# A minibinder on the lactose phosphotransferase system repressor

The binder covered a long surface of the lactose phosphotransferase system repressor, running from the N-terminal helix, across loops rich in nonpolar side chains, to a helical patch bordered by charged residues. The 92-residue binder met this surface mainly with its third and fifth helices. All structures and binding effects here are model predictions, and experiments might show otherwise.

Target sequence: MKKKEDRQKKIIAWLVKNKKAEVSALAKELDISQVTLRKDLDELEQAFIVKREHGYAQLTSIDSIAGRLAYHFEEKTAIAQKALEKIHDNDTVMIESGSCCALLARQIAEKRKNVTIITNSAFIADYIRLYDTVEVVLLGGIYQRDSQCLVGPLVRETAANYHVRYFFAGTDGWSEDTGFTNRDQLRAQAVRDMAHSADSLILLTEAEKFSQIGTVPLNVSKRLKGVITDYKIPASIKDLLQEQGIQIICA

Starting binder: GDEADLAVVRRRFPLYDRLLRRYPRLRPELEQIANQFLKAVRILARDDDDDDDDTVTEDNIRRLADDPDERFVYDNFIYRLFLFEQRVQREQ

Each variant was made from, and compared with, the best design so far, called the incumbent. Residues belong to the binder unless identified as the target's.

## The rim of the interface

Predicted binding with Asp69 to Thr and Arg90 to Lys held about level, and the starting design remained the incumbent. In the loop before helix 5, threonine rested against target Val16 as aspartate had. On helix 5, lysine gave up arginine's salt bridge to target Asp126 and only grazed that region, suggesting that the bridge contributed little.

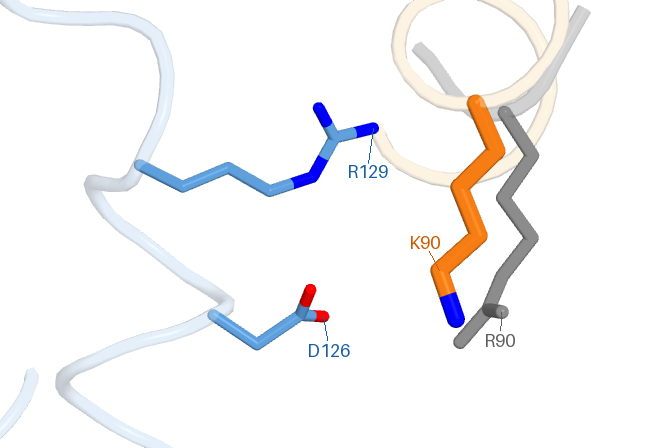
Arg90 to Lys is shown near target Asp126 and Arg129, with the old side chain gray, the new one orange and target residues blue. Throughout, dashed lines are the polar contacts of just the one model drawn; a bond that most other predictions lack is treated as absent in the text.

The computed affinity of the variant with Lys39 to Leu and Ile78 to Met came out about even with the incumbent's, so neither mutation was kept. On helix 3, Leu39 retained the contact with target Ala47 and added target Gln46. On helix 5, Met78 covered target Ala70 and Phe73, one nonpolar side chain standing in for another.

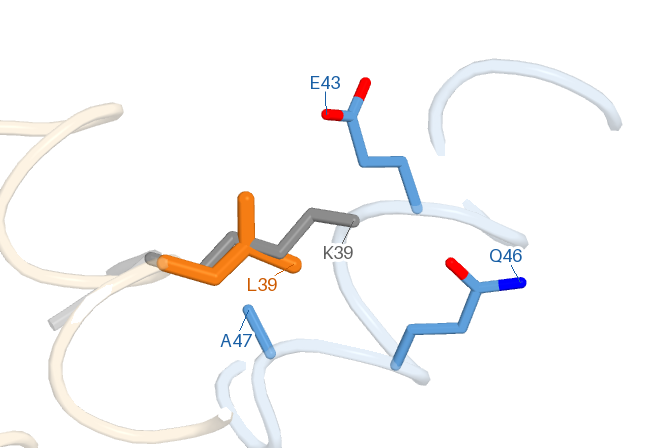
Lys39 to Leu is shown beside target Glu43, Gln46 and Ala47.

Relative to the incumbent, Lys39 to Gln with Glu85 to Asp seemed to leave modelled complex formation unaffected, and the pair was set aside. Gln39 still lay against target Ala47. Asp85, on helix 5, was shorter than glutamate but kept its charge and its salt bridge to target Arg106.

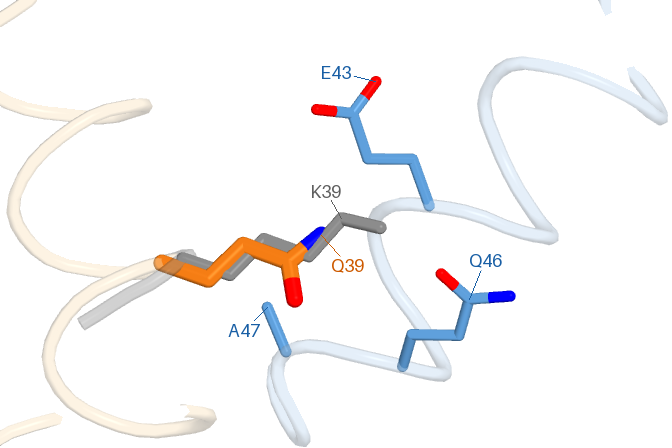
Lys39 to Gln is shown beside target Glu43, Gln46 and Ala47.

## The end of helix 3 and the target's first helix

With Arg22 to Lys, Leu44 to Ile and Phe72 to Leu, the binder was expected to bind less tightly, and the incumbent stayed. Lys22, on helix 2, no longer approached the like-charged target Arg106. Ile44 kept a backbone hydrogen bond to target Lys9 and contact with target Ile12, adding target Ile49. On helix 5, Phe72 had covered target Ile49 and Leu59, whereas leucine merely brushed the latter. Losing the ring was a plausible cause, though not an isolated one.

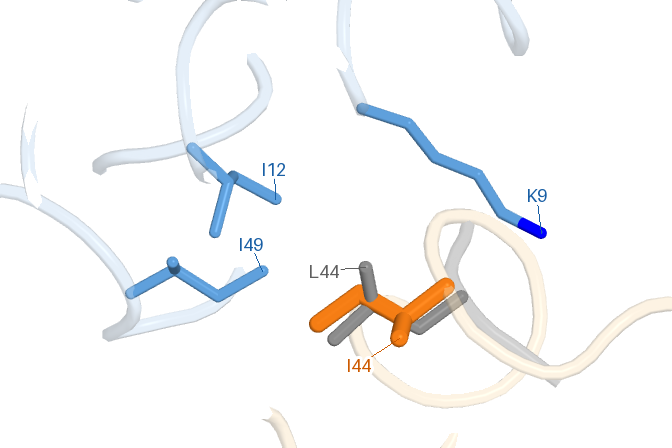
Leu44 to Ile is shown with target Lys9, Ile12 and Ile49.

Predicted binding to the target, given Arg22 to Trp and Ile43 to Val, dropped, and both were discarded. Trp22 left target Arg106 without finding another partner. Ile43 had reached target Leu44, while valine, one carbon smaller, only skimmed the target's first helix. Looser packing could explain the drop, although both this variant and the previous one also removed Arg22.

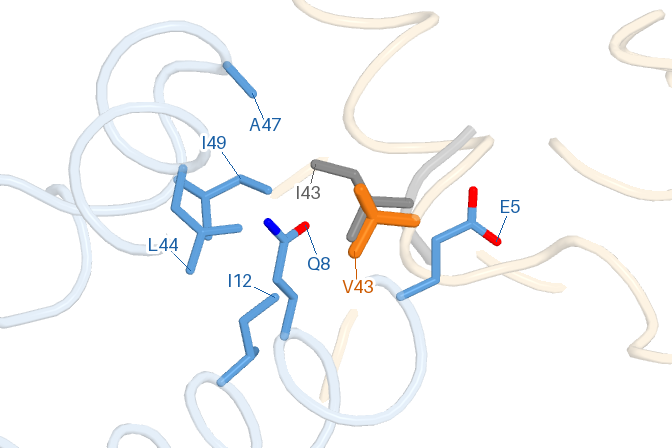
Ile43 to Val is shown among target Glu5, Gln8, Ile12, Leu44, Ala47 and Ile49.

## Along the face of helix 5

Modelled binding with Leu15 to Asp, Tyr74 to Asp and Leu83 to Gln worsened greatly, leaving the incumbent in place. Tyr74 had hydrogen-bonded to target Glu74, while Leu15, on helix 2, and Leu83 had lightly touched target Phe73 and Ala66, respectively. The variant could not be placed reliably on the target, so repulsion between Asp74 and target Glu74 remained a conjecture.

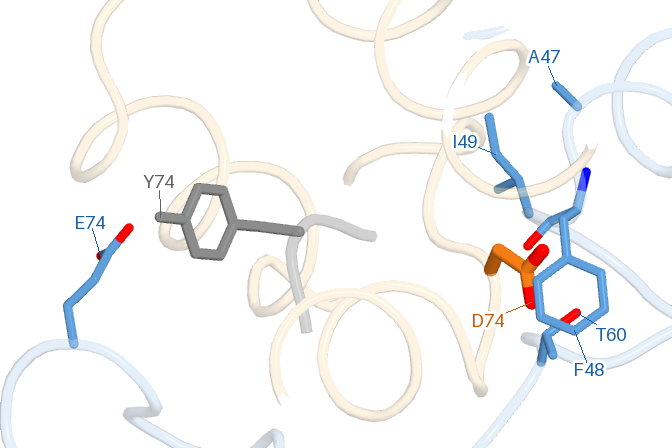
Tyr74 to Asp is shown with target Phe48, Ile49, Thr60 and Glu74, the variant overlaid on the earlier design's pose.

The predicted affinity of the variant with Arg12 to Asp and Gln89 to Glu roughly matched that of the incumbent, which was retained. On helix 1, position 12 lost its salt bridge to target Glu74. Glu89 stayed against target Leu130 and exchanged a backbone hydrogen bond to target Arg129 for a salt bridge to target Arg106. These changes may have cancelled, or each may have mattered little.

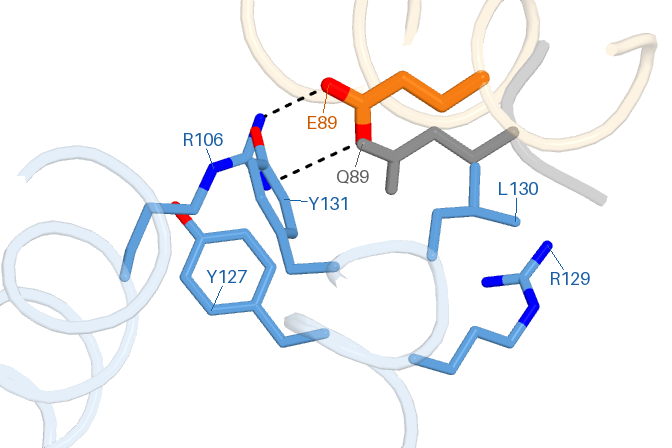
Gln89 to Glu is shown near target Arg106, Arg129 and Leu130.

Compared with the incumbent, Tyr79 to Arg, Phe82 to Tyr and Glu85 to Asn appeared to make little difference to predicted complex formation and were not adopted. Arg79 kept target Ile62 but traded target Ala66 and Gly67 for Tyr71. Tyr82, still aromatic, lay on target Ala70 and Phe73 but lost target Leu69. Neutral Asn85 gave up the bridge to target Arg106, and the bridges from Arg12 and Arg18 also vanished, suggesting that these ion pairs were dispensable.

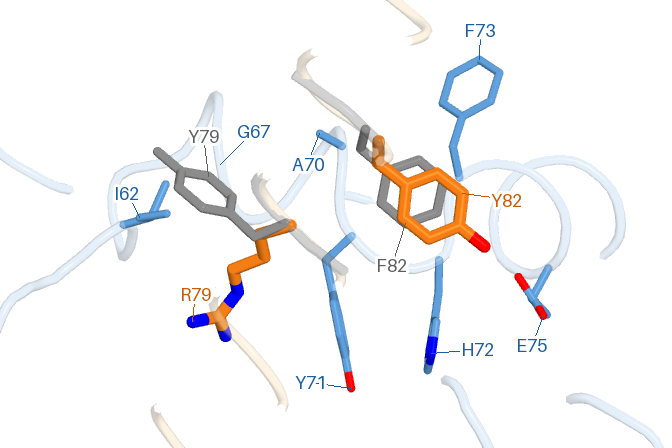
Phe82 to Tyr and Tyr79 to Arg are shown with target Ile62, Ala70, Tyr71 and Phe73, the old binder overlaid on the new pose.

With Asn76 to Leu, Tyr79 to Ala and Leu83 to Glu, the binder was expected to bind far more tightly, and this variant became the incumbent. Asn76 had touched target Phe48 and hydrogen-bonded to the backbone of target Thr60. Leucine instead nestled against target Phe48, Thr60 and Ile62. Ala79 still met target Ile62 and Ala66, and Glu83 settled against target Ala66, which leucine had only grazed.

The three positions lay on successive turns of one helical face. Removing tyrosine's bulk may have let the helix seat more snugly while Leu76 covered a nonpolar patch, but no single mutation could be credited.

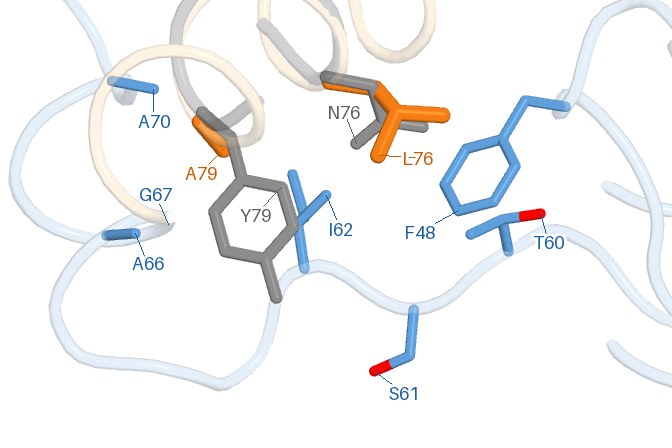
Tyr79 to Ala and Asn76 to Leu are shown against target Phe48, Thr60, Ile62 and Ala66.

Computed binding, given Arg80 to Val and Phe82 to Val, fell below that of the new incumbent, and neither was kept. Val80 still touched target Phe48. Phe82, however, had spanned target Ala66, Leu69, Phe73, Leu103 and Tyr127, and valine reached only the first of these. A small branched side chain probably left this hydrophobic pocket underfilled.

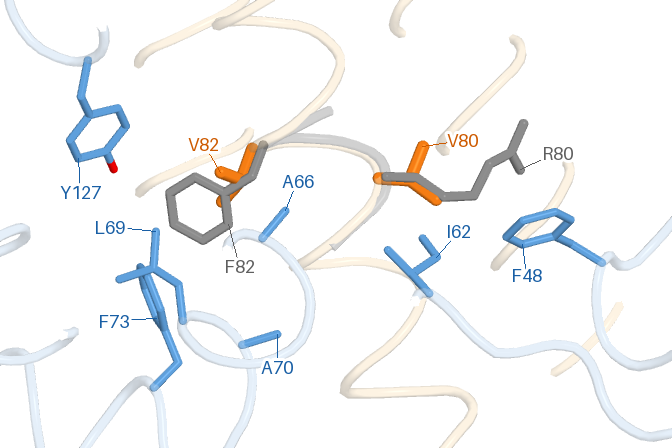
Phe82 to Val and Arg80 to Val are shown with target Phe48, Ala66, Leu69, Phe73 and Tyr127.

## Helix 3 beside target Gln46 and Ala47

Predicted binding with Gln36 to Leu and Lys39 to Arg worsened, so the incumbent stood. Leu36 lay on target Ala47 and Phe48 as glutamine had. Arg39 kept lysine's contacts and added a hydrogen bond to the backbone of target Gln46. These local contacts did not explain the decline, though elsewhere Leu76 lost touch with target Phe48.

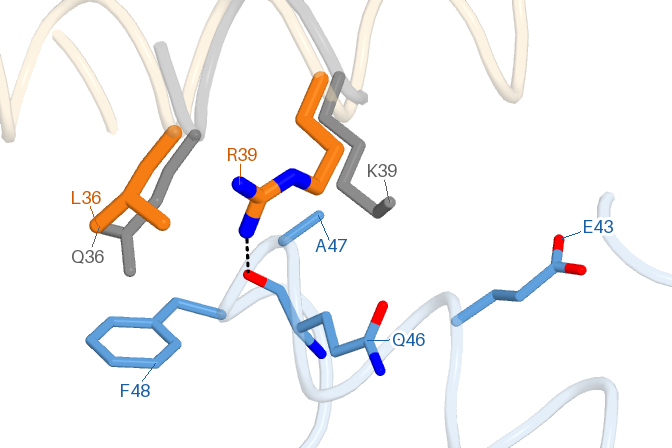
Lys39 to Arg and Gln36 to Leu are shown beside target Glu43, Gln46, Ala47 and Phe48.

The modelled affinity of the variant with Val8 to Ala, Lys39 to Leu and Thr55 to Pro came out about even, and the incumbent was unchanged. Position 8, on helix 1, and position 55, in a loop, made no lasting target contact before or after. Leu39 covered target Gln46 and Ala47 as lysine had, again suggesting that no charge was needed there.

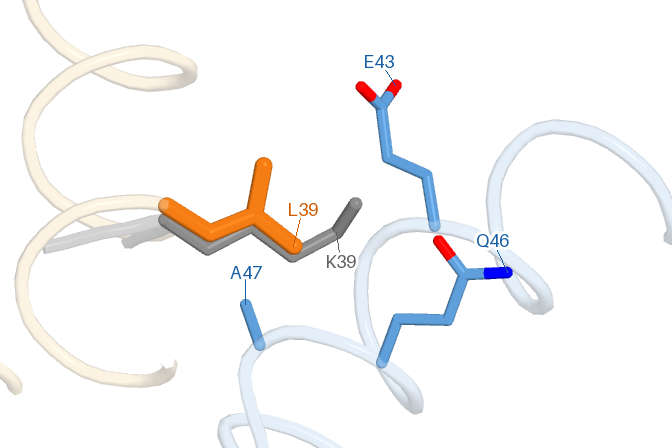
Lys39 to Leu is shown near target Glu43, Gln46 and Ala47.

## The acidic loop and the two contact helices

Relative to the incumbent, Asp51 to Pro with Asp75 to Glu was predicted to favor complex formation, and both were carried forward. On helix 5, Asp75 had scarcely reached target Ala70 and Tyr71. Glutamate, one methylene longer, lay against both and hydrogen-bonded to the backbone of target His72. Extra reach was the more visible explanation, since position 51 had no stable target contact in either form, but proline may have helped by stiffening its loop.

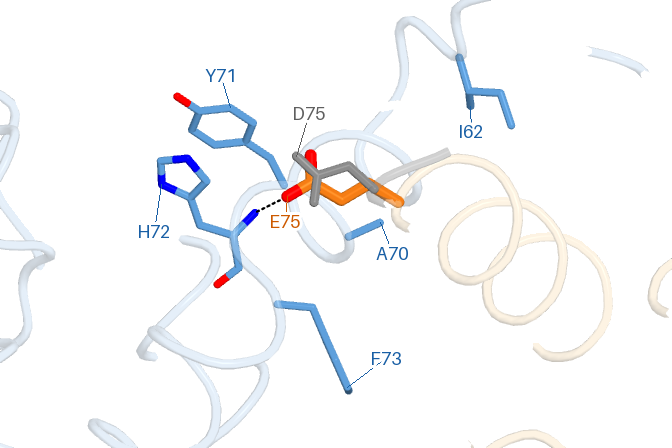
Asp75 to Glu is shown with target Ala70, Tyr71 and His72.

With Leu44 to Asp and Asp49 to Val, the binder was expected to bind far less tightly than this incumbent, and the variant was dropped. Leu44 had rested on target Lys9 and Ile49. Aspartate formed a salt bridge to that lysine but lost the packing and sat near the like-charged target Glu5. In the loop, Val49 lost aspartate's contacts with target Met1 and Lys2, including a hydrogen bond. The new bridge apparently could not offset these changes.

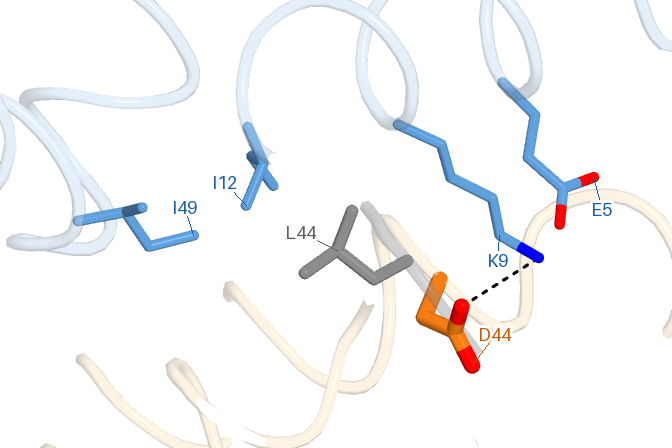
Leu44 to Asp is shown among target Glu5, Lys9, Ile12 and Ile49.

Predicted binding, given Leu44 to Glu, Tyr74 to Asp and Glu83 to Tyr, dropped steeply, and none was kept. Glu44 retained only the backbone hydrogen bond to target Lys9. Asp74 replaced a hydrogen bond to target Glu74 with a close approach of like charges. Tyr83 only brushed target Asp63 and Ala66, whereas glutamate had lain against target Ile62 and Ala66. Any of these could have contributed.

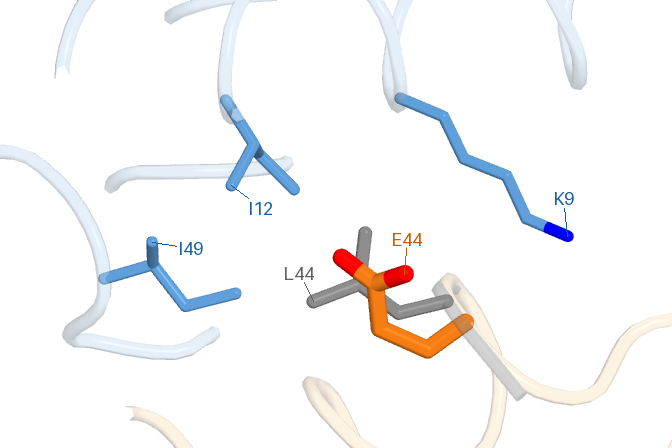
Leu44 to Glu is shown with target Lys9, Ile12 and Ile49.

Computed binding with Ala45 to Gln, Arg80 to Met and Phe82 to Leu worsened greatly, and the incumbent remained. Position 45, on helix 3, had no lasting contact either way, and Met80 still met target Phe48. Leu82 kept target Leu69 and Phe73 and gained target Ala70, but lost target Ala66 and Tyr127. This again pointed to a need for the ring, although both aliphatic replacements of Phe82 had come with the loss of Arg80.

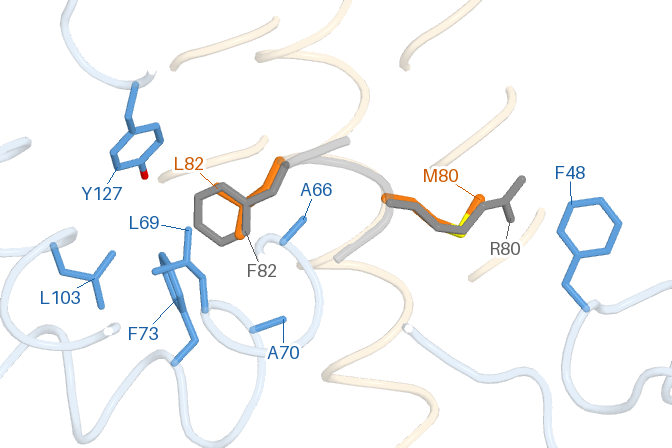
Phe82 to Leu and Arg80 to Met are shown with target Phe48, Ala66, Leu69, Phe73 and Tyr127.

## The whole interface

The best design combined Asp51 to Pro, Asp75 to Glu, Asn76 to Leu, Tyr79 to Ala and Leu83 to Glu. Its interface was modelled with confidence, and its predicted binding was far better than the starting design's.

Final binder: GDEADLAVVRRRFPLYDRLLRRYPRLRPELEQIANQFLKAVRILARDDDDPDDDTVTEDNIRRLADDPDERFVYELFIARLFEFEQRVQREQ

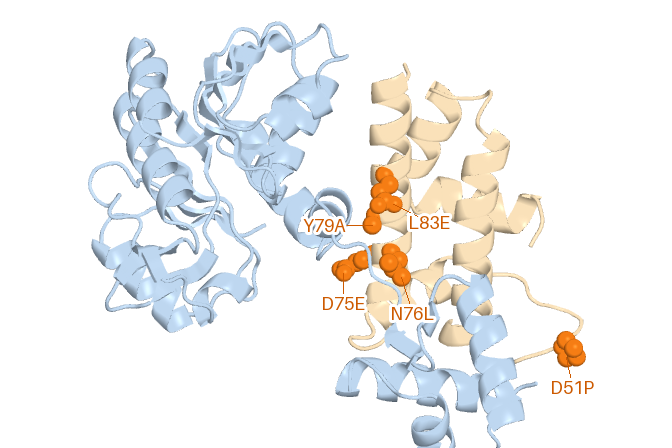
The final complex is shown with the target pale blue, the binder pale orange and side chains that differ from the start as orange spheres.

The predictions favored close packing along helix 5: leucine at 76 against target Phe48 and Ile62, together with a small residue at 79 and glutamate at 83. They also favored glutamate at 75, long enough to reach the backbone of target His72, alongside proline at 51. Aromatic rings appeared to suit positions 72, 74 and 82, while helix 3 did best with nonpolar Ile43 and Leu44. Because mutations always came in groups, each preference was an inference.

Position 39 accepted leucine or glutamine, and the salt bridges from positions 12, 85 and 90 seemed expendable. The predictions argued against acidic residues at 44 or 74 and smaller side chains at 43, 72 or 82, and suggested caution in replacing Arg22, Gln36, Asp49 or Arg80. Overall, they favored a close fit to the target's nonpolar patches over additional charge pairs.